# Shaping a nanobody against ApaG

The target is the Co2+/Mg2+ efflux protein ApaG from a Saprospiraceae bacterium: MTSLTTKGVNVDIKVDFHTESDTDGRAGFIFIYHISIRNHNRFPVQLLSRHWRIFDSNGEVRYVDGEGVVGLQPIIEPDQIFDYSSFCNLSTELGTMSGTYTLENLHSGNLFEVDIPTFELATPAIMN

The starting binder is a 112-residue nanobody: EVQLVESGGGLVQAGGSLRLSCVASGISIAHSLLAWYRQPPGNERDWVATILGDETLYADSVKGRFTVSRDNAKNTLYLQMNSLEPEDTATYYCWDFNRKIWGQGTLVTVSS

Predicted complex (target, then binder):
């Protein structure tokens, strides 16, 4: 479990290995990550976009940018939590993810970034 | 309270088709990471397919034969099963990865 608070917004991450999948004769390793976002500010925030950096231990790096998460731009009221789950495909059994969320302070209209702490994607086999 | 209810199972001959449904309450199908699993008689549950939004993943044993889809207006997840084989005989479950909730299952029997 990995956790980080940026500007009053806590990001808490848990990761599970889901399955190995074969795509066109190439191994794929599917990891599921569970993210909890808690707003400790006194103002509501809206999650507008995400930016991911995905490192695969074969040396490959890729980036994912998109609006919202899981098809939503959730508004998170003071002291509320928004939970979601998603997945990441690696070519190897080991890698990392990190990134940022861009949020809006709905009282001020100001945008700010919240860090997603680096977390490891690893199969049970290599954690031996 | 979150609930997942599977239906649509039954007896079908090899080579046939069947569509399973999983009706959800308390969560939104459109924004949830969901899966179909199956448990053959006397065996462990096996992963079948996963869906999040428009992204789908399939177990090798079902690729090209099974299709997962959803109807957001009915808050329902579907599993279309074509070219069924006796090895597909199992109780089929839907699963919510975030809430860690199973449905009650629906039995599919494929006769040769």
């Amino acid at each position: 479990m990995t956790s980080l608070t940026t500007k009053g917004v806590n990001v808490d991450i848990k990761v599970d290995f889901h399955t190995e999948s074969d795509t066109d004769g190439r191994a794929g390793f599917i990891f599921i990550y569970h993210i909890s976002i808690r707003n400790h500010n006194r103002f509501p925030v809206q999650l507008l976009s995400r930016h991911w950096r995905i490192f695969d231990s074969n040396g490959e790096v890729r980036y994912v940018d998109g609006e919202g998460v899981v098809g939503l731009q959730p508004i998170i009221e003071p002291d509320q939590i928004f939970d979601y789950s998603s997945f990441c495909n690696l070519s190897t059994e080991l890698g990392t993810m990190s990134g940022t969320y861009t949020l809006e302070n709905l009282h001020s209209g100001n945008l700010f970034e919240v860090d997603i702490p680096t977390f490891e994607l690893a199969t049970p086999a290599i954690m031996n | 309270e979150v609930q997942l209810v599977e239906s649509g199972g039954g007896l079908v001959q090899a080579g046939g088709s069947l569509r399973l449904s999983c009706v959800a309450s308390g969560i939104s199908i459109a924004h949830s990471l969901l899966a179909w699993y199956r448990q053959p008689p006397g065996n462990e549950r096996d992963w079948v397919a996963t869906i999040l939004g428009d992204e789908t993943l399939y177990a090798d044993s079902v690729k090209g034969r099974f299709t997962v889809s959803r109807d957001n207006a009915k808050n329902t997840l579907y599993l279309q099963m074509n070219s069924l084989e006796p090895e597909d005989t199992a109780t089929y479950y839907c699963w919510d990865f975030n809430r860690k909730i199973w449905g009650q299952g629906t039995l599919v029997t494929v006769s040769s």

The site is a face of beta strands, where target residues I30, I32 and F87 offer hydrophobic surface alongside polar H18, S85 and S86. A target loop carrying V70, G71 and L72 borders it. The nanobody meets this site with its framework and its three binding loops, CDR1, CDR2 and CDR3. Numbering runs sequentially along each chain, without an antibody scheme.

All structures here are computed, so every effect on binding is a prediction rather than a measurement. Each candidate is made from, and compared with, the best design so far, called the baseline.

## CDR1 and CDR2 at the strands and loop

What does L33I, a swap between isomers in CDR1, do?

Result: Predicted binding is far weaker. Binder L33 rests against target I32, S85, S86 and F87, whereas the isoleucine variant cannot be placed reliably. Branching closer to the backbone may fit this spot poorly.

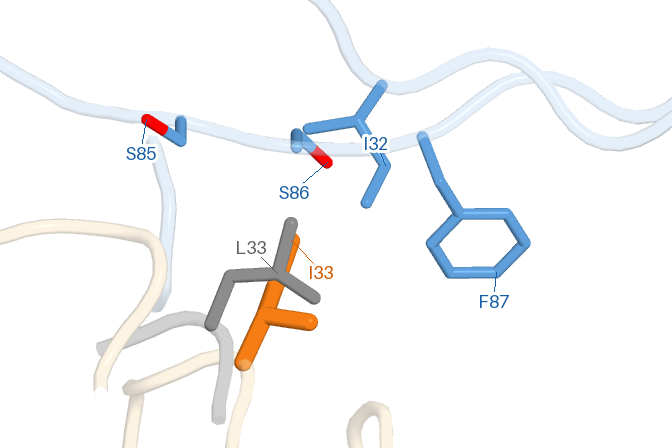
L33I near target I32, S85, S86 and F87, with the old side chain gray, the new one orange and target residues blue. These views use one predicted model apiece and draw its polar contacts as dashes; the description keeps to bonds found in a majority of the models.

What happens when G53L adds a side chain in CDR2?

Result: The candidate is predicted to bind better. Glycine has no stable contact, but leucine reaches target V70, and binder H31 now touches that valine too. Covering more hydrophobic surface plausibly explains the gain. G53L joins the baseline.

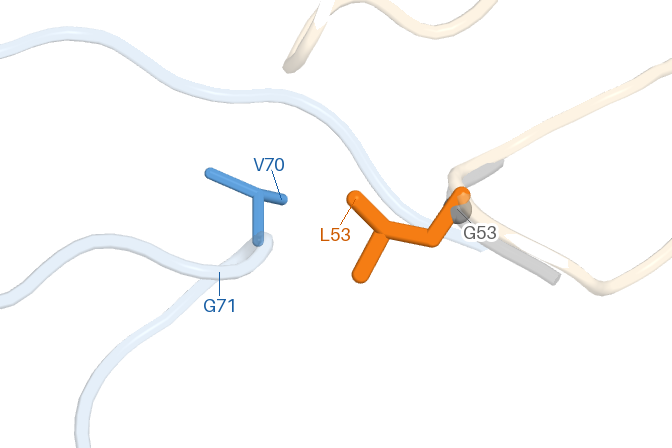
G53L beside target V70 and G71.

How does L33I fare with L53 in place?

Result: It is again predicted to bind far worse. Isoleucine keeps target I32 and S86 but loses S85 and F87. Binder L52 also parts from target V70 and S86, and binder L57 from F87, suggesting that the altered shape unsettles CDR2.

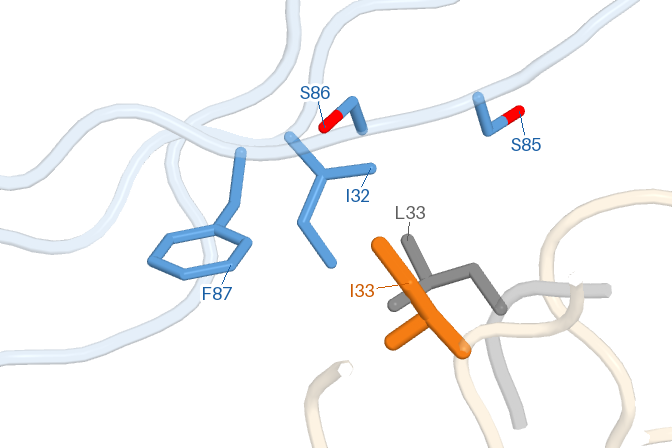
L33I with target I32, S85, S86 and F87.

What about an aromatic ring there, with L33F?

Result: Predicted affinity falls sharply. Leucine's packing on the strands gives way to a complex with no dependable arrangement. The ring may be too bulky.

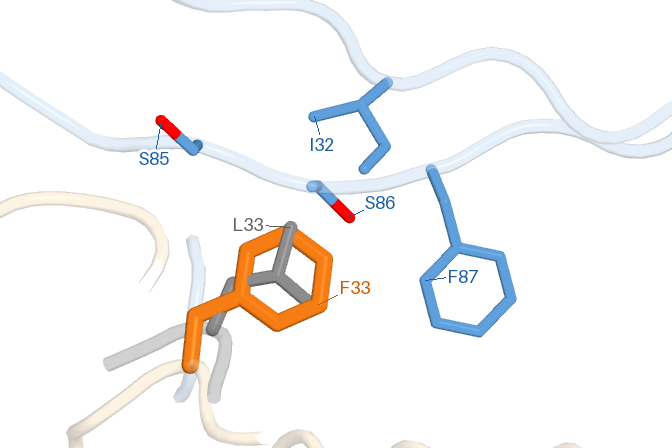
L33F near target I32, S85, S86 and F87.

What if L33F comes with L57F in CDR2?

Result: The pair is expected to be a much weaker binder. Both rings touch the same target residues as the leucines they replace, and only binder H31's packing against target V70 disappears. The contacts do not explain so large a drop.

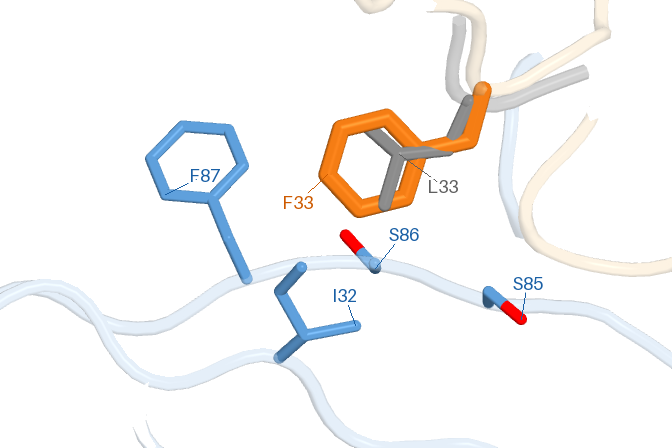
L33F from this pair, with target I32, S85, S86 and F87.

## CDR2 and CDR3 across the sheet

How do L57W in CDR2 and F97Y in CDR3 act together?

Result: Predicted binding is much weaker. Binder W57 retains target I30 and F87. Binder Y97 keeps target I32, adds H34 and trades packing against H18 for a hydrogen bond. Meanwhile, binder H31 and L33 stop packing against target V70 and F87, respectively. Neither substitution can be blamed alone, but a new hydrogen bond evidently guarantees nothing.

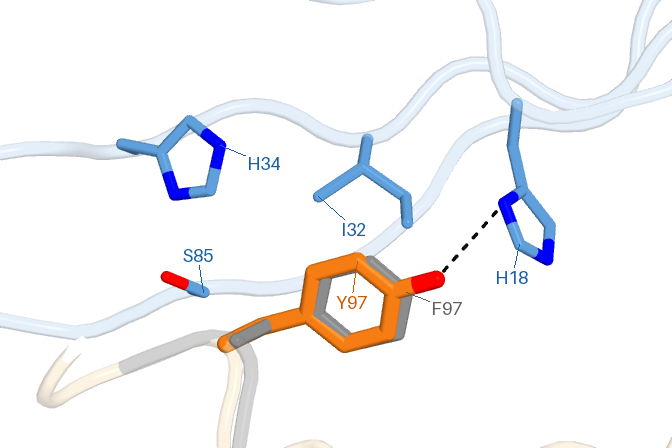
F97Y among target H18, I32, H34 and S85.

What does shortening a side chain with L57V do?

Result: The candidate is predicted to bind far more weakly. Valine still meets target I30 but no longer reaches F87, and binder H31 loses its packing against target V70. Leucine's extra length probably helps span this patch.

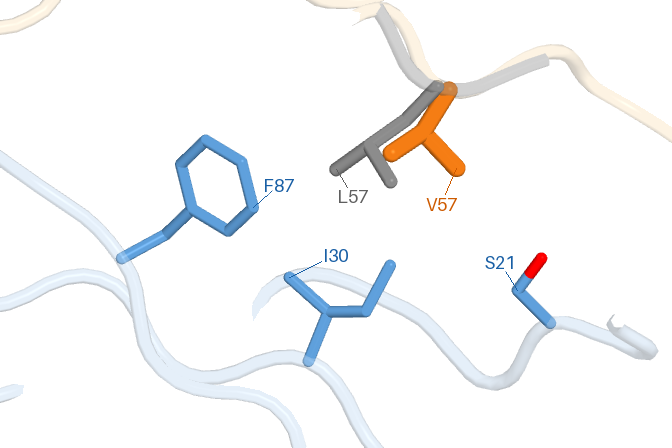
L57V with target S21, I30 and F87.

How does CDR2 respond to L52F?

Result: Predicted affinity falls steeply. Binder L52 nestles against target V70, S86 and F87, while phenylalanine yields no trustworthy model of the complex. This junction of loop and strand may require leucine's particular shape.

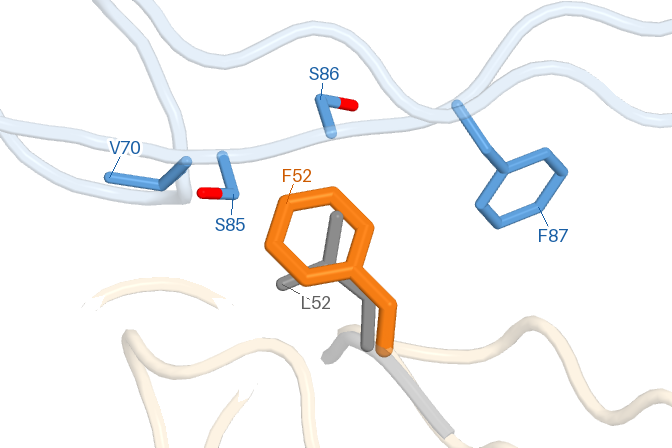
L52F beside target V70, S85, S86 and F87.

What follows when E55Y exchanges a CDR2 charge for a ring?

Result: The candidate is predicted to bind much worse. Tyrosine touches target F87 as glutamate does and gains no partner, while binder L33 loses F87. These small changes leave the size of the drop unexplained.

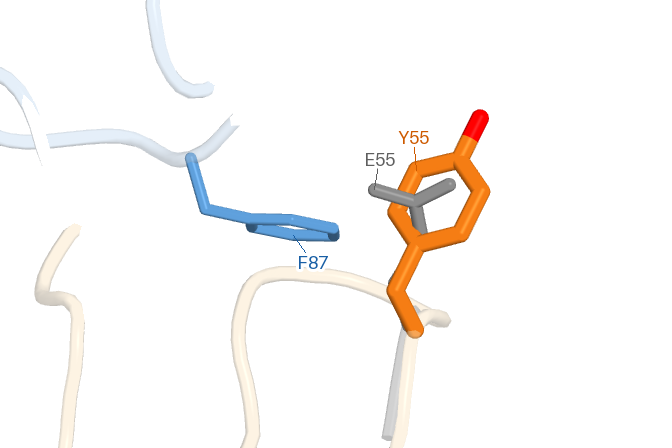
E55Y next to target F87.

And E55W, together with K100R in CDR3?

Result: Predicted affinity rises. Tryptophan keeps target F87 and extends to I30, so its broad ring plausibly covers more of the hydrophobic patch. Binder L33 and L57 both lose F87, and L57 picks up target S21. Neither lysine nor arginine at binder position 100 makes a lasting contact here. Both substitutions enter the baseline, although this comparison cannot separate their effects.

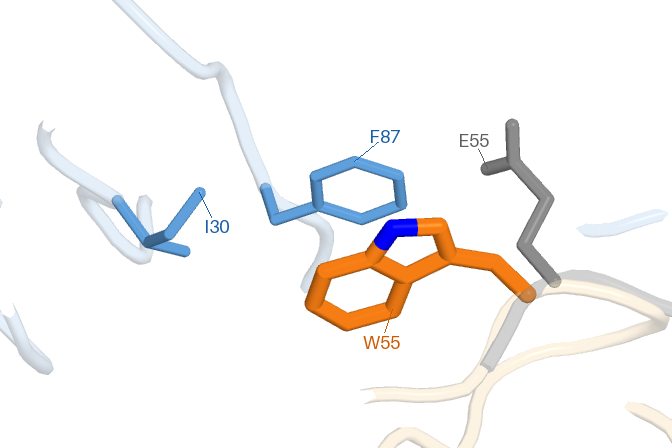
E55W with target I30 and F87.

## Around target V70 and F87

What is the effect of a polar amide in CDR2, through L52N?

Result: Predicted binding is far weaker. The variant has no reliable placement on the target. Asparagine is shorter and more polar than leucine, and probably cannot replace its packing against target V70, S86 and F87.

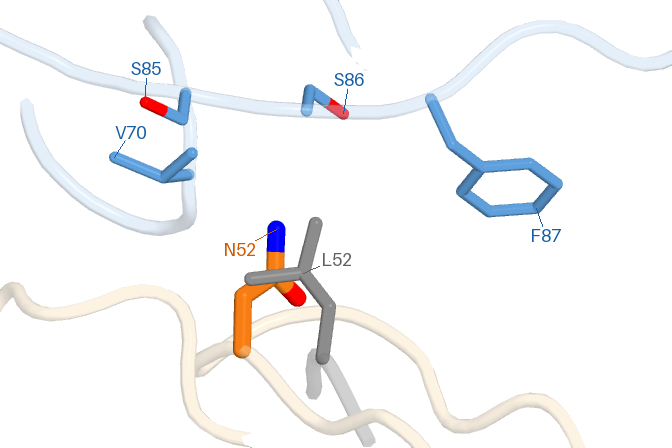
L52N near target V70, S85, S86 and F87.

What does H31Y change in CDR1?

Result: The candidate is predicted to bind more weakly. Tyrosine preserves the packing against target V70, G71 and L72 but lacks histidine's hydrogen bond to the V70 backbone. That missing bond is the likely cost.

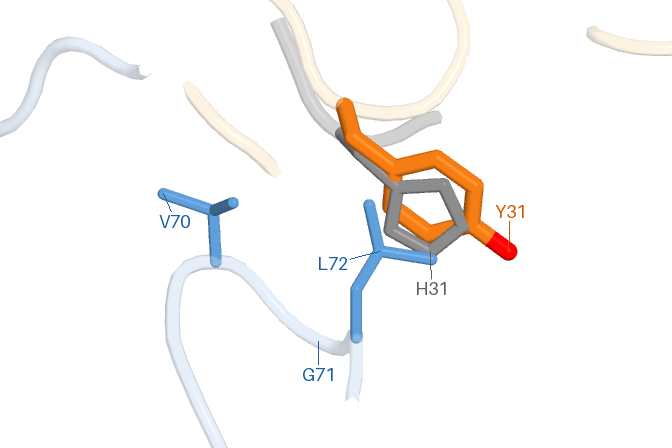
H31Y beside target V70, G71 and L72.

How does L33Y in CDR1 fare alongside T50P in CDR2?

Result: This is expected to be a far weaker binder. The baseline has binder L33 against target I32, S85 and S86, and binder T50 hydrogen-bonded to target H18, but the variant's placement is uncertain. Tyrosine adds bulk, while proline removes a hydroxyl and constrains the backbone. Either could be responsible.

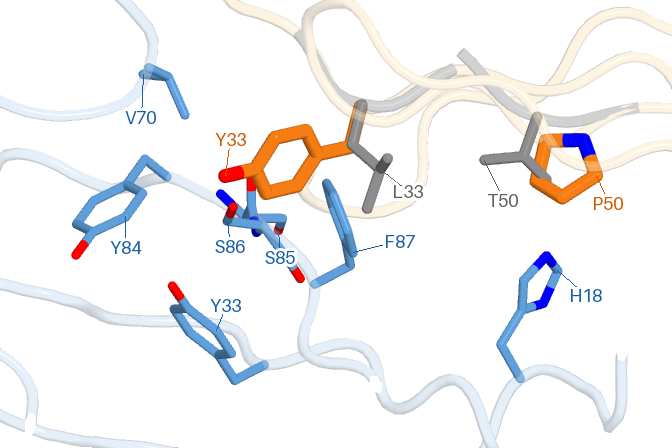
L33Y and T50P laid onto the earlier design's pose, near target residues including H18, S85, S86 and F87.

What happens if W55E restores glutamate while R100 stays?

Result: Predicted affinity falls. Glutamate touches target F87 but not I30. Binder L33 and L57 regain F87, and L57 leaves target S21. Because only position 55 changes, this comparison supports a contribution from tryptophan itself.

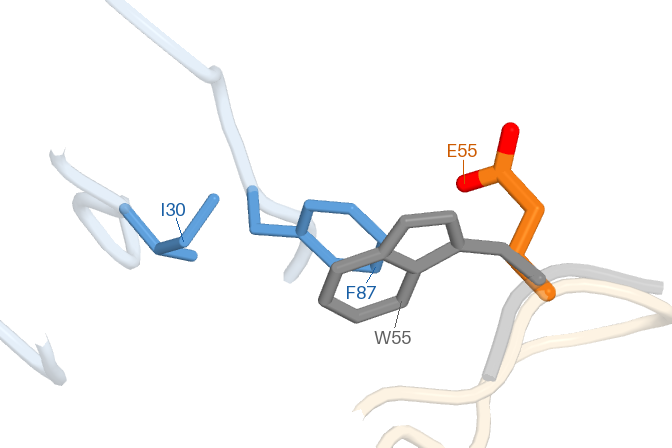
W55E with target I30 and F87.

What do L52T and W55Y do together in CDR2?

Result: The pair is predicted to bind far worse. No dependable complex emerges to show what replaces the packing against target I30, V70, S86 and F87. Both side chains shrink and gain a hydroxyl, and their effects cannot be told apart.

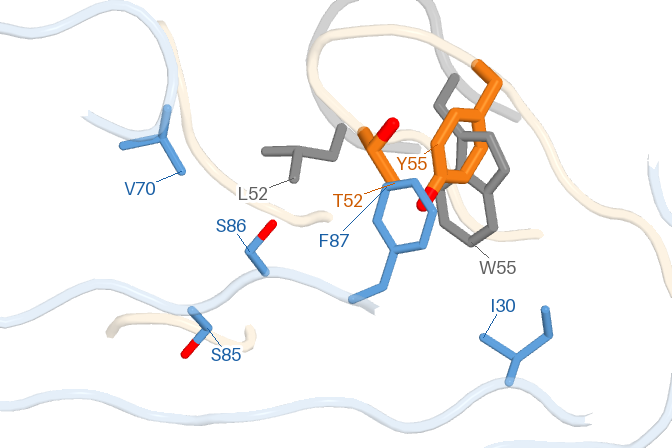
W55Y and L52T laid onto the earlier design's pose, with target I30, V70, S85, S86 and F87.

How about a small polar residue, with W55S?

Result: Predicted binding is much weaker. Serine retains target F87 but loses I30, and binder L57 shifts from target S21 to F87. Reduced hydrophobic coverage is a plausible cause.

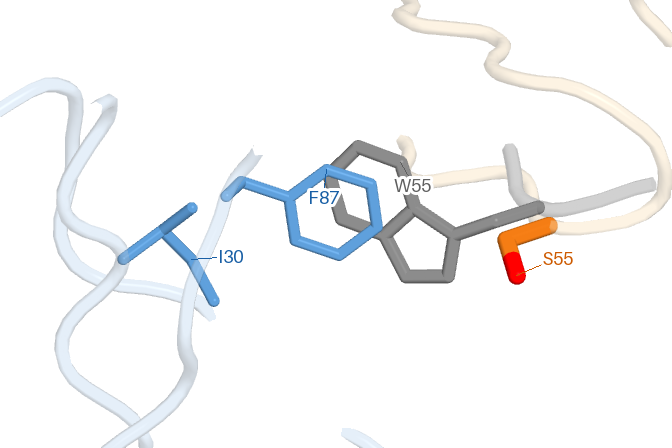
W55S beside target I30 and F87.

What comes of pairing L52R with Y58F in CDR2?

Result: Predicted affinity falls a long way. The model cannot settle the variant on its target. Arginine brings a charge where leucine meets target V70, S86 and F87, whereas binder Y58 only grazes target S21. L52R is therefore the likelier cause, though it is not tested alone.

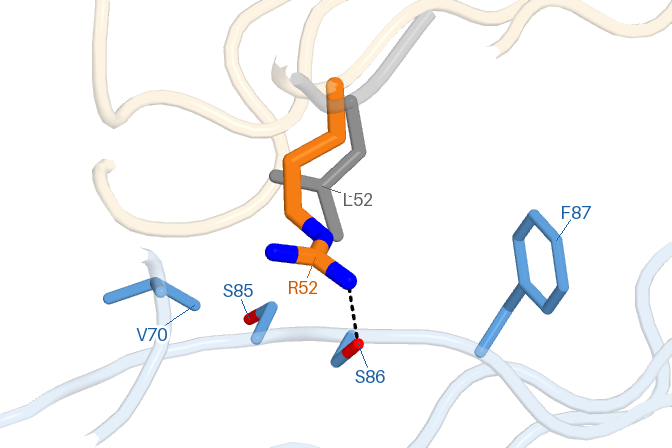
L52R near target V70, S85, S86 and F87.

## CDR3 beside target Y84

What happens when N98L replaces a CDR3 amide with a hydrocarbon?

Result: The candidate is predicted to bind more tightly. Asparagine lies against target Y84 and hydrogen-bonds to S85. Leucine gives up that bond, keeps Y84 and adds packing against target D83. The extra packing may outweigh a bond that has to compete with water. N98L joins the baseline.

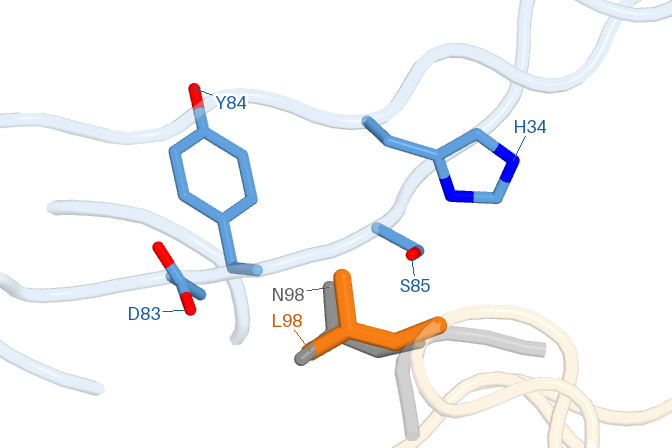
N98L among target H34, D83, Y84 and S85.

## The whole interface

The best design carries G53L, E55W, N98L and K100R, and is predicted to bind far better than the start: EVQLVESGGGLVQAGGSLRLSCVASGISIAHSLLAWYRQPPGNERDWVATILLDWTLYADSVKGRFTVSRDNAKNTLYLQMNSLEPEDTATYYCWDFLRRIWGQGTLVTVSS

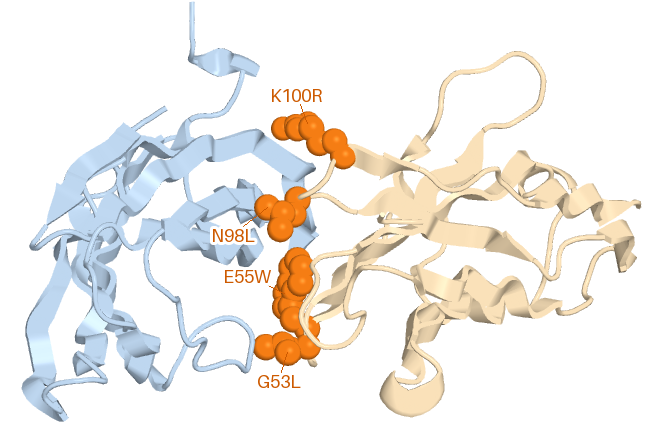
The whole final complex, with the target pale blue, the binder pale orange and side chains that differ from the start as orange spheres.

In this confidently modelled complex, binder R100 forms a salt bridge with target D16, although no comparison isolates its value. Binder W47 and T50 still hydrogen-bond to target H18, and binder F97 lies against target H18 and I32.

The predictions favor a closely fitted, largely hydrophobic binder surface. They favor keeping leucine at 33 against the strands, leucine at 52 between target V70 and F87, and histidine at 31 for its bond to the target loop's backbone. Around these, they favor added packing: leucine at 53 on target V70, tryptophan at 55 across target I30 and F87, and leucine at 98 against target D83 and Y84.

They argue against rings or beta branching at binder position 33, and against aromatic, polar or charged replacements at 52. Tyrosine and serine are poor stand-ins for tryptophan at 55. Leucine also remains the safer choice at 57, even without a steady contact in the final model, because every candidate that replaces it is predicted to bind far worse.